Sequential mutation of a nanobody directed at an abasic site processing protein

The target was an abasic site processing protein from Myxococcia; the sequence used may be one domain of it. Proteins of this family attach covalently to abasic sites in single-stranded DNA.

Target sequence: MCGRYTLTCPDENALIANLPFDAFSETRIELRPRYNIAPGQRSPVVYRDGGKLIVADALWGFERSSGGLAINARSETAERTAMFRDAFRSGRCLVPADGFLEWRREGRVNQPYLFRTDDGSLFTMAGLWKEGRYVVLTRDSAGEVEDVHDRMPVILTGERARQWLNEGELSEPPHLTRTAVSARINRIENDDARCIEPLAQGRFEFD

The binder was a nanobody of 112 residues, numbered sequentially along the chain rather than by an antibody scheme.

Starting nanobody sequence: EVQLVESGGGLVQAGGSLRLSCVASGITSLSFFMAWYRQPPGNERDWVATILGESTKYADSVKGRFTVSRDNAKNTLYLQMNSLEPEDTATYYCWDDDEDIWGQGTLVTVSS

Co-folded model of the target and the binder:
């Protein structure tokens, strides 16, 4: 479902300043602007361990016993699913992001769209953390996402992010806007600002 | 209801090739994240290949021999298997992340 997101904060201070917490016990991250975060890559997450609030890099994806990765957990079932239920109870996390991508079938192509808050500010996705790995919780899509895809990440900001981390409460997403972007995002090897540049509206390039 | 149906399996001699297909129905487009798995006779199911949009990853045992691809117009995921070895004998399954569902499988038998 959610298979790509962005975290374009220039440095650790910018990230920390925009997270909905006053202070962290530990920060263990190597941050640079990311425009195409994909499964199997490392990115910052926020979680509690022994009462400590930690920001640390983690790998996207739980390992399946059969090999391969599980990268999402459906919020509707995660609490009772064997793979996710222990992390749902005691390994909740927040996944910082400033945009996520979903694709819409448009005739013969899958058109990628970038979703952001109205001002492009940082938000968090609800996640589950286990042994240095994370998955992103998903829900039925709402608002601007509905016309693009039937699922979306669980988006949390402010007090709602704290409520998930502390109590496991989920909430409705904030208002999101969407922007069509180029197919450059489709290849995970591309990781620059051109991945999220808006497409020219309704135009074709000939020659 | 979303369903995945694998096909293209069969008996092939070592060194041969097969192309497996996985047709998705009950959806308007393939999931962004899909994979192939296989279950050798009497063994556990093993991951073979993953496709994420246009990006692919492979188990070490099949790198350079197998290629996963998709045709979005046909809602079909493919696995091109070349240079087949007896160890590739298995039932091959398609998996879809969005629905967390599996196909029924297609049997590949590689004879020496």
């Amino acid at each position: 479902m959610c298979g790509r997101y962005t975290l374009t904060c220039p440095d650790e201070n910018a990230l920390i300043a925009n997270l909905p917490f006053d202070a962290f016990s530990e920060t263990r991250i190597e941050l640079r602007p990311r425009y195409n975060i994909a499964p199997g890559q490392r990115s910052p997450v926020v979680y509690r361990d022994g009462g400590k609030l930690i920001v640390a890099d983690a790998l996207w994806g739980f390992e399946r016993s059969s090999g391969g990765l599980a990268i999402n957990a459906r919020s509707e079932t995660a609490e009772r699913t064997a793979m996710f239920r222990d992390a749902f109870r005691s390994g909740r996390c927040l996944v910082p992001a400033d945009g996520f991508l979903e694709w819409r079938r448009e005739g013969r192509v899958n058109q990628p769209y970038l979703f952001r808050t109205d001002d492009g500010s940082l938000f968090t996705m609800a996640g589950l953390w286990k042994e240095g790995r994370y998955v992103v919780l998903t829900r039925d899509s709402a608002g601007e996402v509905e016309d693009v895809h039937d699922r979306m990440p669980v988006i949390l900001t402010g007090e709602r992010a704290r409520q998930w981390l502390n109590e496991g409460e989920l909430s409705e997403p904030p208002h999101l806007t969407r922007t069509a972007v180029s197919a450059r995002i489709n290849r995970i090897e591309n990781d620059d600002a051109r991945c999220i540049e808006p497409l020219a509206q309704g135009r074709f390039e000939f020659d | 209801e979303v369903q995945l149906v694998e096909s293209g399996g069969g008996l092939v001699q070592a060194g041969g090739s097969l192309r497996l297909s996985c047709v998705a129905s009950g959806i308007t487009s393939l999931s962004f994240f899909m994979a192939w798995y296989r279950q050798p006779p009497g063994n556990e199911r093993d991951w073979v290949a993953t496709i994420l949009g246009e990006s692919t990853k492979y188990a070490d045992s099949v790198k350079g021999r197998f290629t996963v691809s998709r045709d979005n117009a046909k809602n079909t995921l493919y696995l091109q298997m070349n240079s087949l070895e007896p160890e590739d004998t298995a039932t091959y399954y398609c998996w879809d992340d969005d629905e967390d569902i599996w196909g029924q499988g297609t049997l590949v038998t590689v004879s020496s």

Interfaces were modelled, and effects on binding were predicted by scoring those models; nothing was measured.

In the starting model, all three CDRs and part of the framework met the target. In CDR1, Ser29 lay against target Arg105, Phe32 against Arg4 and Trp103, and Phe33 against Ile71. In CDR2, Leu52 covered Pro39, while Glu54 and Ser55 reached Asn186 and Ile188. In CDR3, Trp95 rested on Arg64, and the acidic Asp98 and Glu99 sat near the target's Asp150. The framework contributed through Tyr37 and Trp47, at the strand around Ser66 to Gly68, and through Asn72 and Asn75, at Arg105. In each round, mutations were made to the best design so far, the parent.

Round 1. The mutation was D98I, in CDR3. The Asp98 side chain hydrogen-bonded to the backbone of target Met1 and to His149, and the residue's own backbone bonded to Arg74, although its charge lay close to the like charge of Asp150. The mutant ranked lower than the starting design, which remained the parent. The model gave no reliable placement for Ile98. Isoleucine removes the charge clash but cannot hydrogen-bond through its side chain, which probably explains the loss.

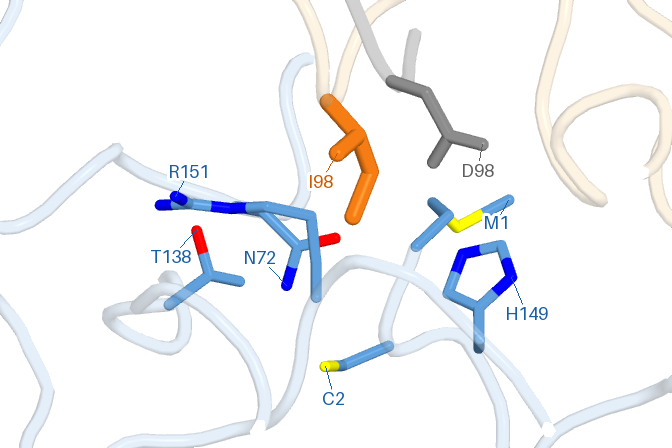
Close-up of D98I near target residues Met1, His149 and Arg151, with the old side chain in gray, the new one in orange and the target's residues in blue. The close-ups each come from a single predicted structure, whose polar contacts are dashed; the text counts only contacts that most of the models share.

Round 2. F33M/S55T altered CDR1 and CDR2 together. Phe33 packed against target Ile71, and the Ser55 side chain hydrogen-bonded to the backbone of Ile188. The double mutant was predicted to impair binding, and the parent was retained. Neither new side chain could be placed with confidence. Methionine lacks the aromatic ring of phenylalanine, which may have weakened the packing, but the two effects cannot be separated.

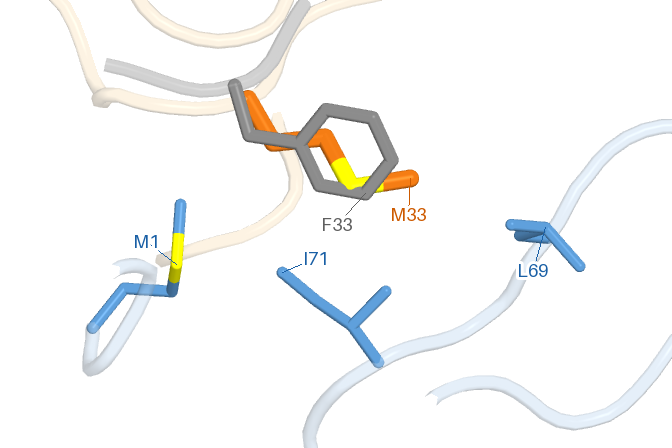
Close-up of F33M with target residues Met1, Leu69 and Ile71.

Round 3. E54D/S55L changed neighbouring residues in CDR2. Glu54 hydrogen-bonded to and packed on target Asn186, beside the contact of Ser55 with Ile188. This pair was expected to reduce affinity, so the parent again stood. The modelled positions of Asp54 and Leu55 were both uncertain. Aspartate is shorter than glutamate, and leucine has no side-chain hydroxyl; either change could have cost a polar contact.

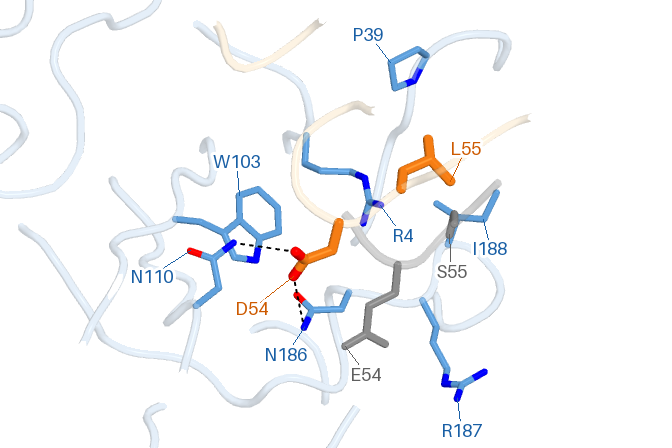
Close-up of E54D and S55L with target residues including Asn186, Arg187 and Ile188.

Round 4. F32H was made in CDR1, where Phe32 packed against target Arg4 and Trp103. The mutant was a better predicted binder and became the parent. His32 still packed on Trp103, also touched Met1, and hydrogen-bonded to Arg4. Elsewhere, Glu54 gained a backbone bond with Asn186 and a salt bridge with Arg187. Histidine is both aromatic and polar, so it could plausibly keep the ring contact while adding a hydrogen bond.

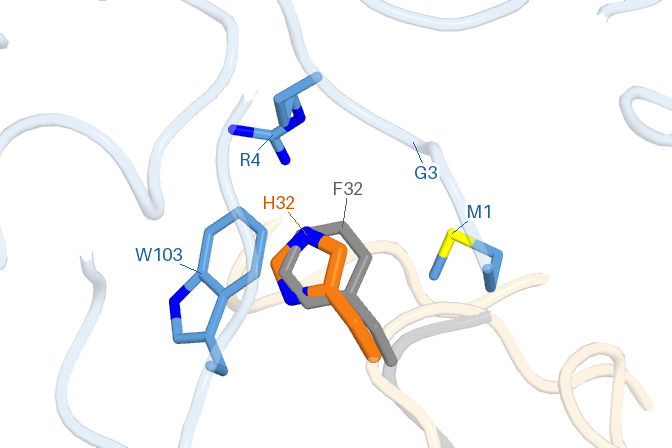
Close-up of F32H with target residues Met1, Gly3, Arg4 and Trp103.

Round 5. D98Q/E99R replaced both acidic residues near the target's Asp150. In this parent, Asp98 bonded to Arg74 through its backbone and also hydrogen-bonded to His149, while Glu99 offered only a like charge to Asp150. The double mutant ranked far higher and was carried forward. Gln98 hydrogen-bonded to the backbone of Met1 and to Glu102 and His149, and Arg99 formed a salt bridge with Asp150. Phe33 also gained packing on Pro39 and Leu69, while Leu52 and Glu54 each lost a backbone bond. Exchanging repulsion for attraction at Asp150 is the likeliest reason, though the round did not divide the credit between the mutations.

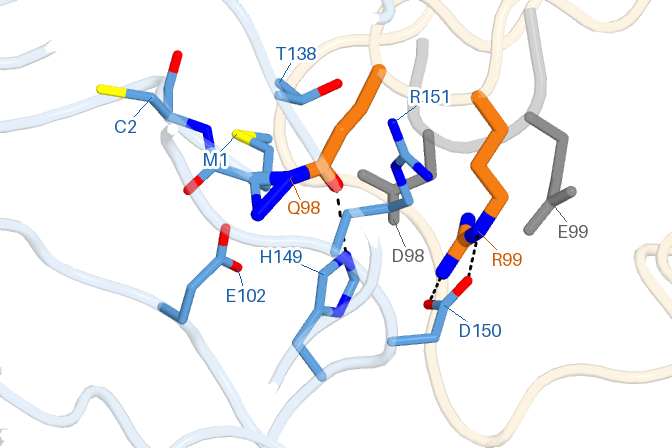
Close-up of D98Q and E99R with target residues including Met1, Glu102, His149 and Asp150.

Round 6. H32N/D97I joined a CDR1 change to one in CDR3. His32 packed on target Met1 and Trp103; the Asp97 side chain hydrogen-bonded to the backbone of Ile71 and Asn72 and to the Asn72 side chain. Binding was predicted to be greatly impaired, and the parent did not change. No dependable position emerged for either new residue. Asparagine has no ring and isoleucine no polar side-chain group, so both sites may have suffered.

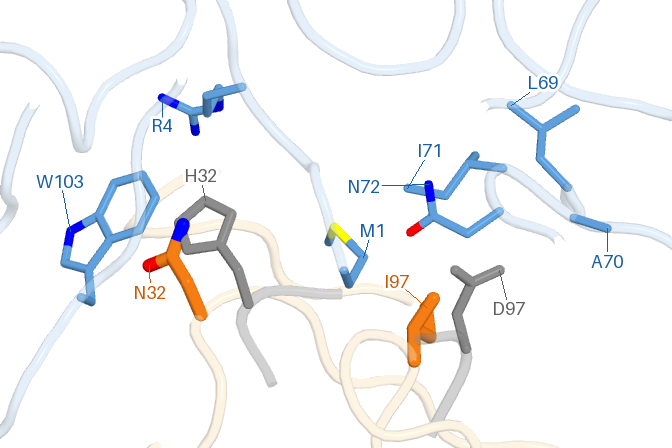
Close-up of H32N and D97I with target residues including Arg4, Ile71, Asn72 and Trp103.

Round 7. R99Y acted on CDR3 alone, at the arginine that hydrogen-bonded to target His149 and formed the salt bridge with Asp150. The mutant ranked far lower, leaving the parent in place. Tyr99 still hydrogen-bonded to Asp150 and packed on Arg151, and Asp100 gained a salt bridge with Arg64, but Phe33 lost its contact with Pro39. Tyrosine cannot supply a positive charge opposite Asp150, which probably mattered more than the gains.

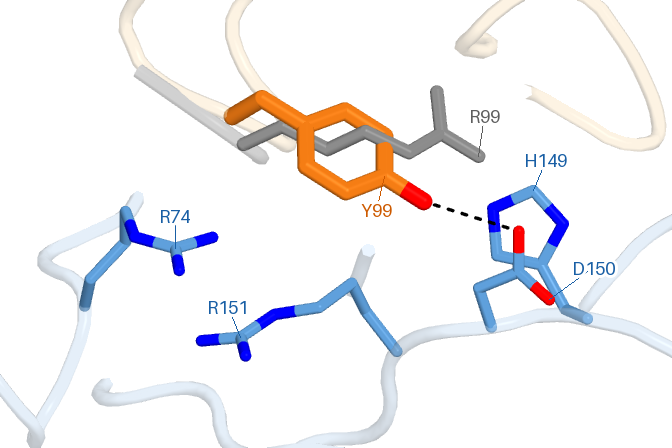
Close-up of R99Y with target residues Arg74, His149, Asp150 and Arg151.

Round 8. D100E lengthened an acidic side chain in CDR3 that packed on target Arg74. It was a poorer predicted binder, and the parent was kept. Glu100 still packed on Arg74 and hydrogen-bonded to its backbone. Elsewhere, however, Ser29 lost a hydrogen bond to His149, Trp95 its packing on Ala70, and Asp97 its bond to the Asn72 side chain. Since the charge was unchanged, the extra length may have disturbed the neighbouring contacts.

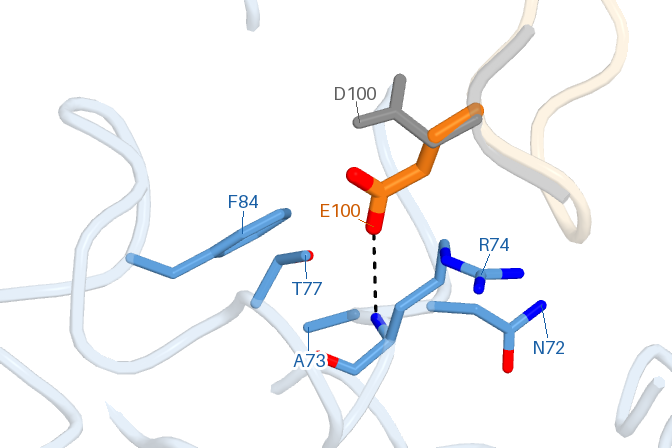
Close-up of D100E with target residues including Asn72, Ala73 and Arg74.

Round 9. F33W/L52E paired a larger aromatic residue in CDR1 with an acidic one in CDR2. Phe33 packed on target Pro39, Leu69 and Ile71, and Leu52 on Pro39. The pair was expected to reduce affinity strongly, and it was not adopted. Trp33 kept all of the phenylalanine's partners, while Glu52 formed a salt bridge with Arg4 and still touched Pro39. Glu54 lost its packing on Asn186. Placing a charge where leucine had packed on proline is one plausible cost, but the contribution of Trp33 remains unknown.

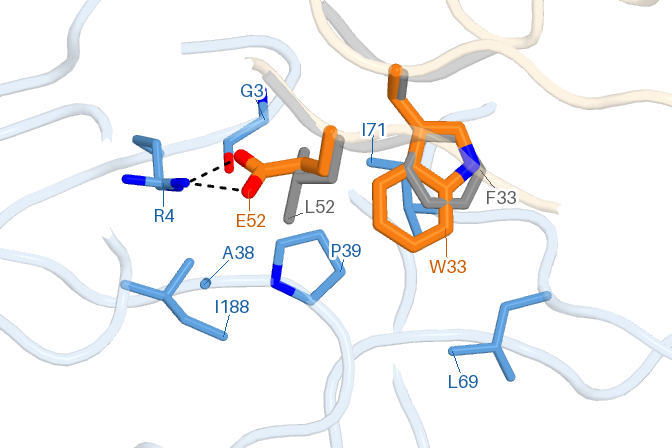
Close-up of F33W and L52E with target residues including Arg4, Pro39, Leu69 and Ile71.

Round 10. F33L tested the same CDR1 position alone, again at the packing on target Pro39, Leu69 and Ile71. The mutant ranked lower, and the parent stayed. Leu33 touched only Ile71. Ser29 and Ser31 gained contacts around Trp103 and Asn110, but His32 no longer packed on Trp103. Leucine is smaller than phenylalanine and not aromatic, which fits the narrower contact.

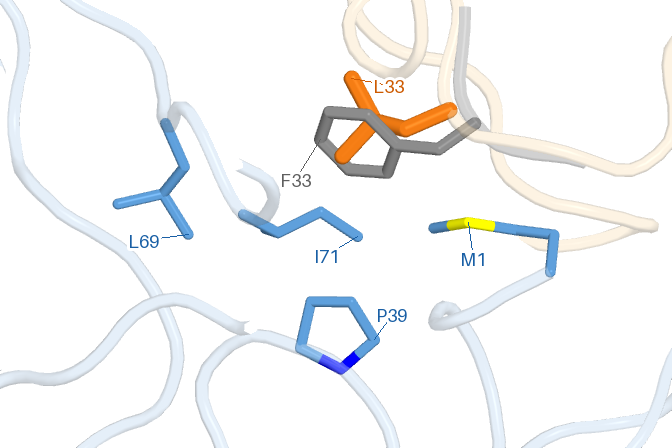
Close-up of F33L with target residues Met1, Pro39, Leu69 and Ile71.

Round 11. Q98I/R99E returned to CDR3. Gln98 hydrogen-bonded to the backbone of target Met1 and to Glu102 and His149, while Arg99 held its salt bridge with Asp150. Binding was predicted to be much weaker, so the parent was unchanged. The model did not settle on a credible pose for either replacement. Glutamate would again set like charge against Asp150, and isoleucine would give up the side-chain hydrogen bonds; the two losses were not resolved.

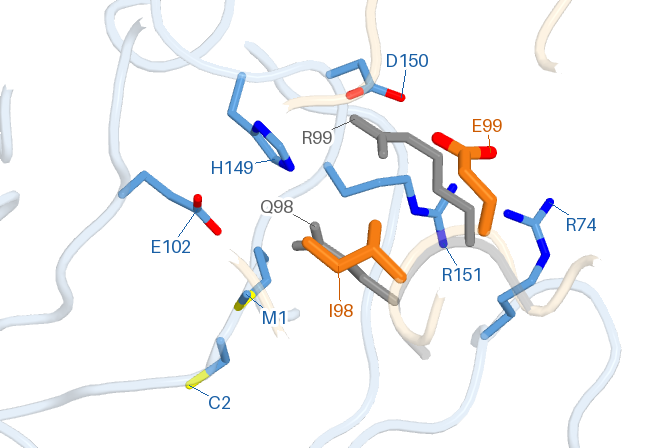
Close-up of Q98I and R99E, laid onto the earlier design's pose, with target residues including Met1, Glu102, His149 and Asp150.

Round 12. T28I lay at the edge of CDR1, where Thr28 made only slight contact with target Arg105. The mutant was a far poorer predicted binder and was set aside. Ile28 merely grazed Asn110. Around it, Leu30 and Ser31 gained packing on Trp103, while His32 lost its own contact there and Ser29 its hydrogen bond to His149. The direct contacts do not explain so large an effect, and the rearranged loop offers only a hint.

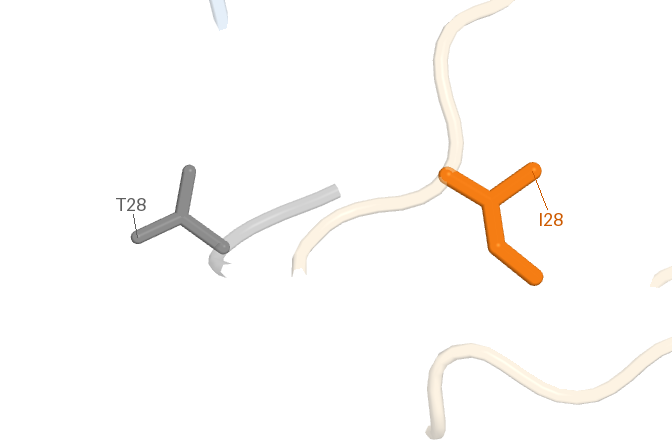
Close-up of T28I, with the old binder laid onto the new pose and no target residue close enough to be drawn.

Round 13. S31G/F33V made two CDR1 residues smaller. Ser31 lightly touched target Met1 and His149, and Phe33 packed on Pro39, Leu69 and Ile71. The double mutant ranked far lower, and the parent persisted. Val33 reached only Ile71, and Gly31 made marginal contact with Met1 and Trp103. His32 gained packing on His149, but Tyr37 and Trp95 lost contacts with Arg64 and Ala70. The smaller side chain at position 33 probably contributed, though glycine's share is unknown.

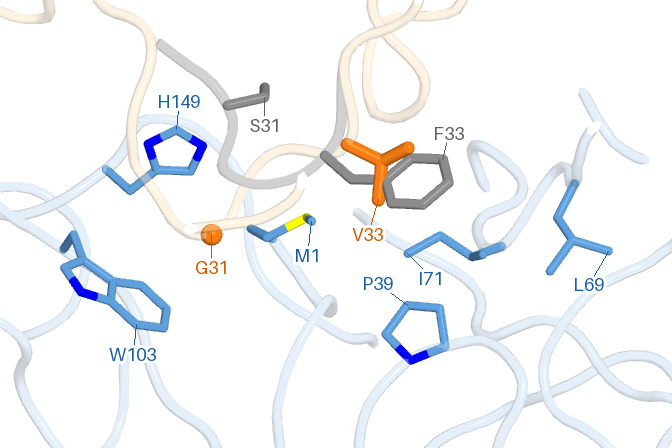
Close-up of S31G and F33V with target residues including Pro39, Leu69, Ile71 and Trp103.

Round 14. D97N exchanged a CDR3 acid for its neutral amide. The Asp97 side chain hydrogen-bonded to the backbone of target Ile71 and Asn72 and to the Asn72 side chain. Affinity was expected to fall sharply, and the parent was retained. Asn97 only packed on Ile71, and Phe33 lost its contact with Leu69. Asparagine is similar in size and still polar, so the missing negative charge may be what counted.

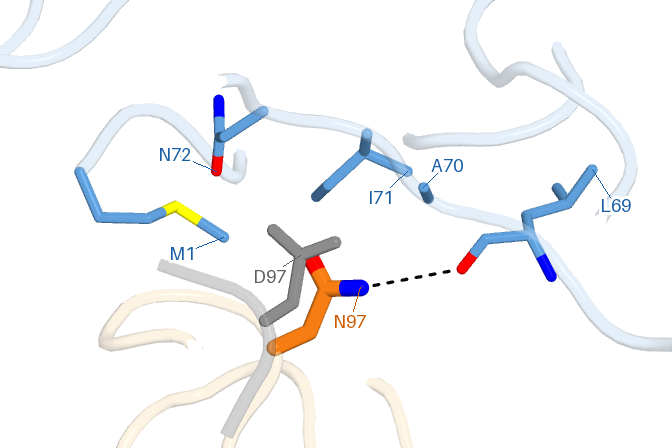
Close-up of D97N with target residues including Ala70, Ile71 and Asn72.

Round 15. L30Y/D100P combined CDR1 and CDR3 changes. Leu30 only grazed target His149, whereas Asp100 packed on Arg74. The pair was predicted to impair binding severely and was not carried forward. Neither side chain had a pose that could be trusted. Proline removes the negative charge beside Arg74, a plausible loss, but the effect of Tyr30 was not isolated.

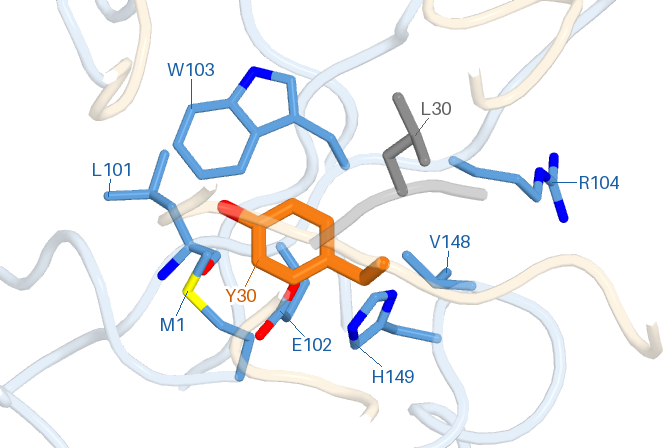
Close-up of L30Y, laid onto the earlier design's pose, with target residues including Met1, Trp103 and His149.

Round 16. W95L/R99H changed two CDR3 positions. Trp95 packed on target Ala70, and Arg99 bonded to His149 and Asp150. The double mutant ranked higher and became the new parent. His99 hydrogen-bonded to Asp150 and packed on it and Arg151, while Leu95 made only a light contact with Arg64. Asp97 gained a salt bridge with Arg64, and Asn72 a hydrogen bond to Asn110; Ser29 lost its bond to His149, and Phe33 its packing on Leu69. The new salt bridge may have helped, but the credit cannot be divided.

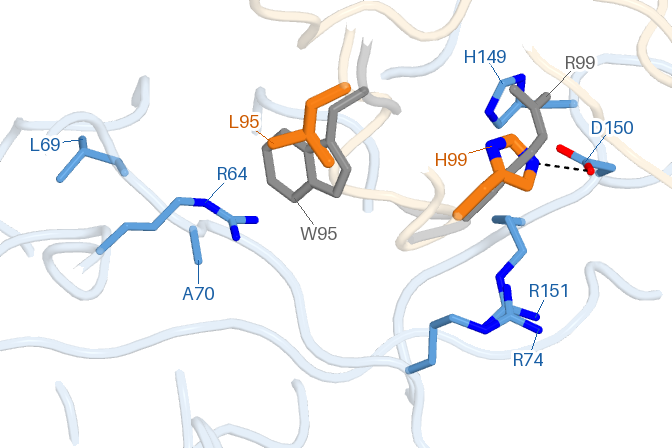
Close-up of W95L and R99H with target residues including Arg64, Ala70, Asp150 and Arg151.

Round 17. F33R placed a charged residue in CDR1, where Phe33 packed on target Pro39 and Ile71. It was a much poorer predicted binder than the parent, which stood. Arg33 had no convincing modelled position. A positive charge is poorly suited to a nonpolar surface of proline and isoleucine, which probably accounts for the result.

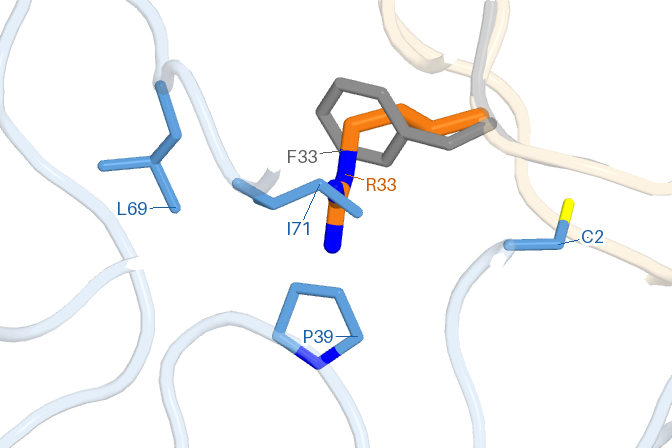
Close-up of F33R, laid onto the earlier design's pose, with target residues Cys2, Pro39, Leu69 and Ile71.

The best design overall was therefore the parent established in round 16, which carried F32H, W95L, D98Q and E99H relative to the start. It ranked far higher than the starting design, and its interface was modelled with confidence.

Final nanobody sequence: EVQLVESGGGLVQAGGSLRLSCVASGITSLSHFMAWYRQPPGNERDWVATILGESTKYADSVKGRFTVSRDNAKNTLYLQMNSLEPEDTATYYCLDDQHDIWGQGTLVTVSS

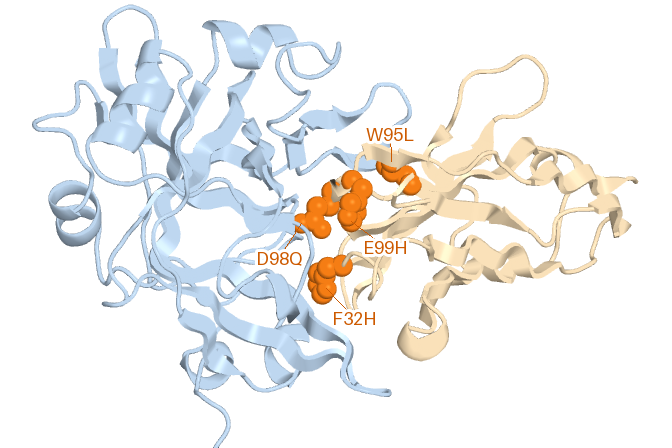
The whole final complex, with the target in pale blue, the binder in pale orange and the side chains that differ from the start as orange spheres.

Taken together, the predictions favor a binder that matches a nonpolar patch and several charged or polar sites on this target. Position 33 should remain phenylalanine, facing Pro39 and Ile71: leucine and arginine each ranked lower alone, and methionine, tryptophan and valine did so in company. Position 32 favors histidine, an aromatic residue that can also hydrogen-bond to Arg4.

In CDR3, Asp97 appears to need both its charge and its hydrogen bonds at Ile71 and Asn72, since even asparagine ranked far lower. Position 98 favors a polar, uncharged side chain such as glutamine, which reaches Met1, Glu102 and His149; isoleucine fared poorly there. Position 99 faces Asp150 and favors arginine or histidine over an acid or tyrosine, although both favorable changes came with partners. Asp100, beside Arg74, is best left alone, as even glutamate ranked lower. Leucine is acceptable at position 95 alongside His99, but its own value is untested.

The evidence in CDR2 is weaker, because Leu52, Glu54 and Ser55 were changed only in pairs; keeping all three is the cautious choice. Thr28 also merits keeping, for reasons the contacts do not reveal. The framework contacts of Tyr37, Trp47, Asn72 and Asn75 were never tested by mutation. The Ser29 bond to His149 disappeared in several poorer designs but also in the best one, so its loss alone is not a reliable warning. The main things to avoid are acids facing Asp150, charge on the nonpolar patch, and nonpolar replacements where a side chain makes hydrogen bonds.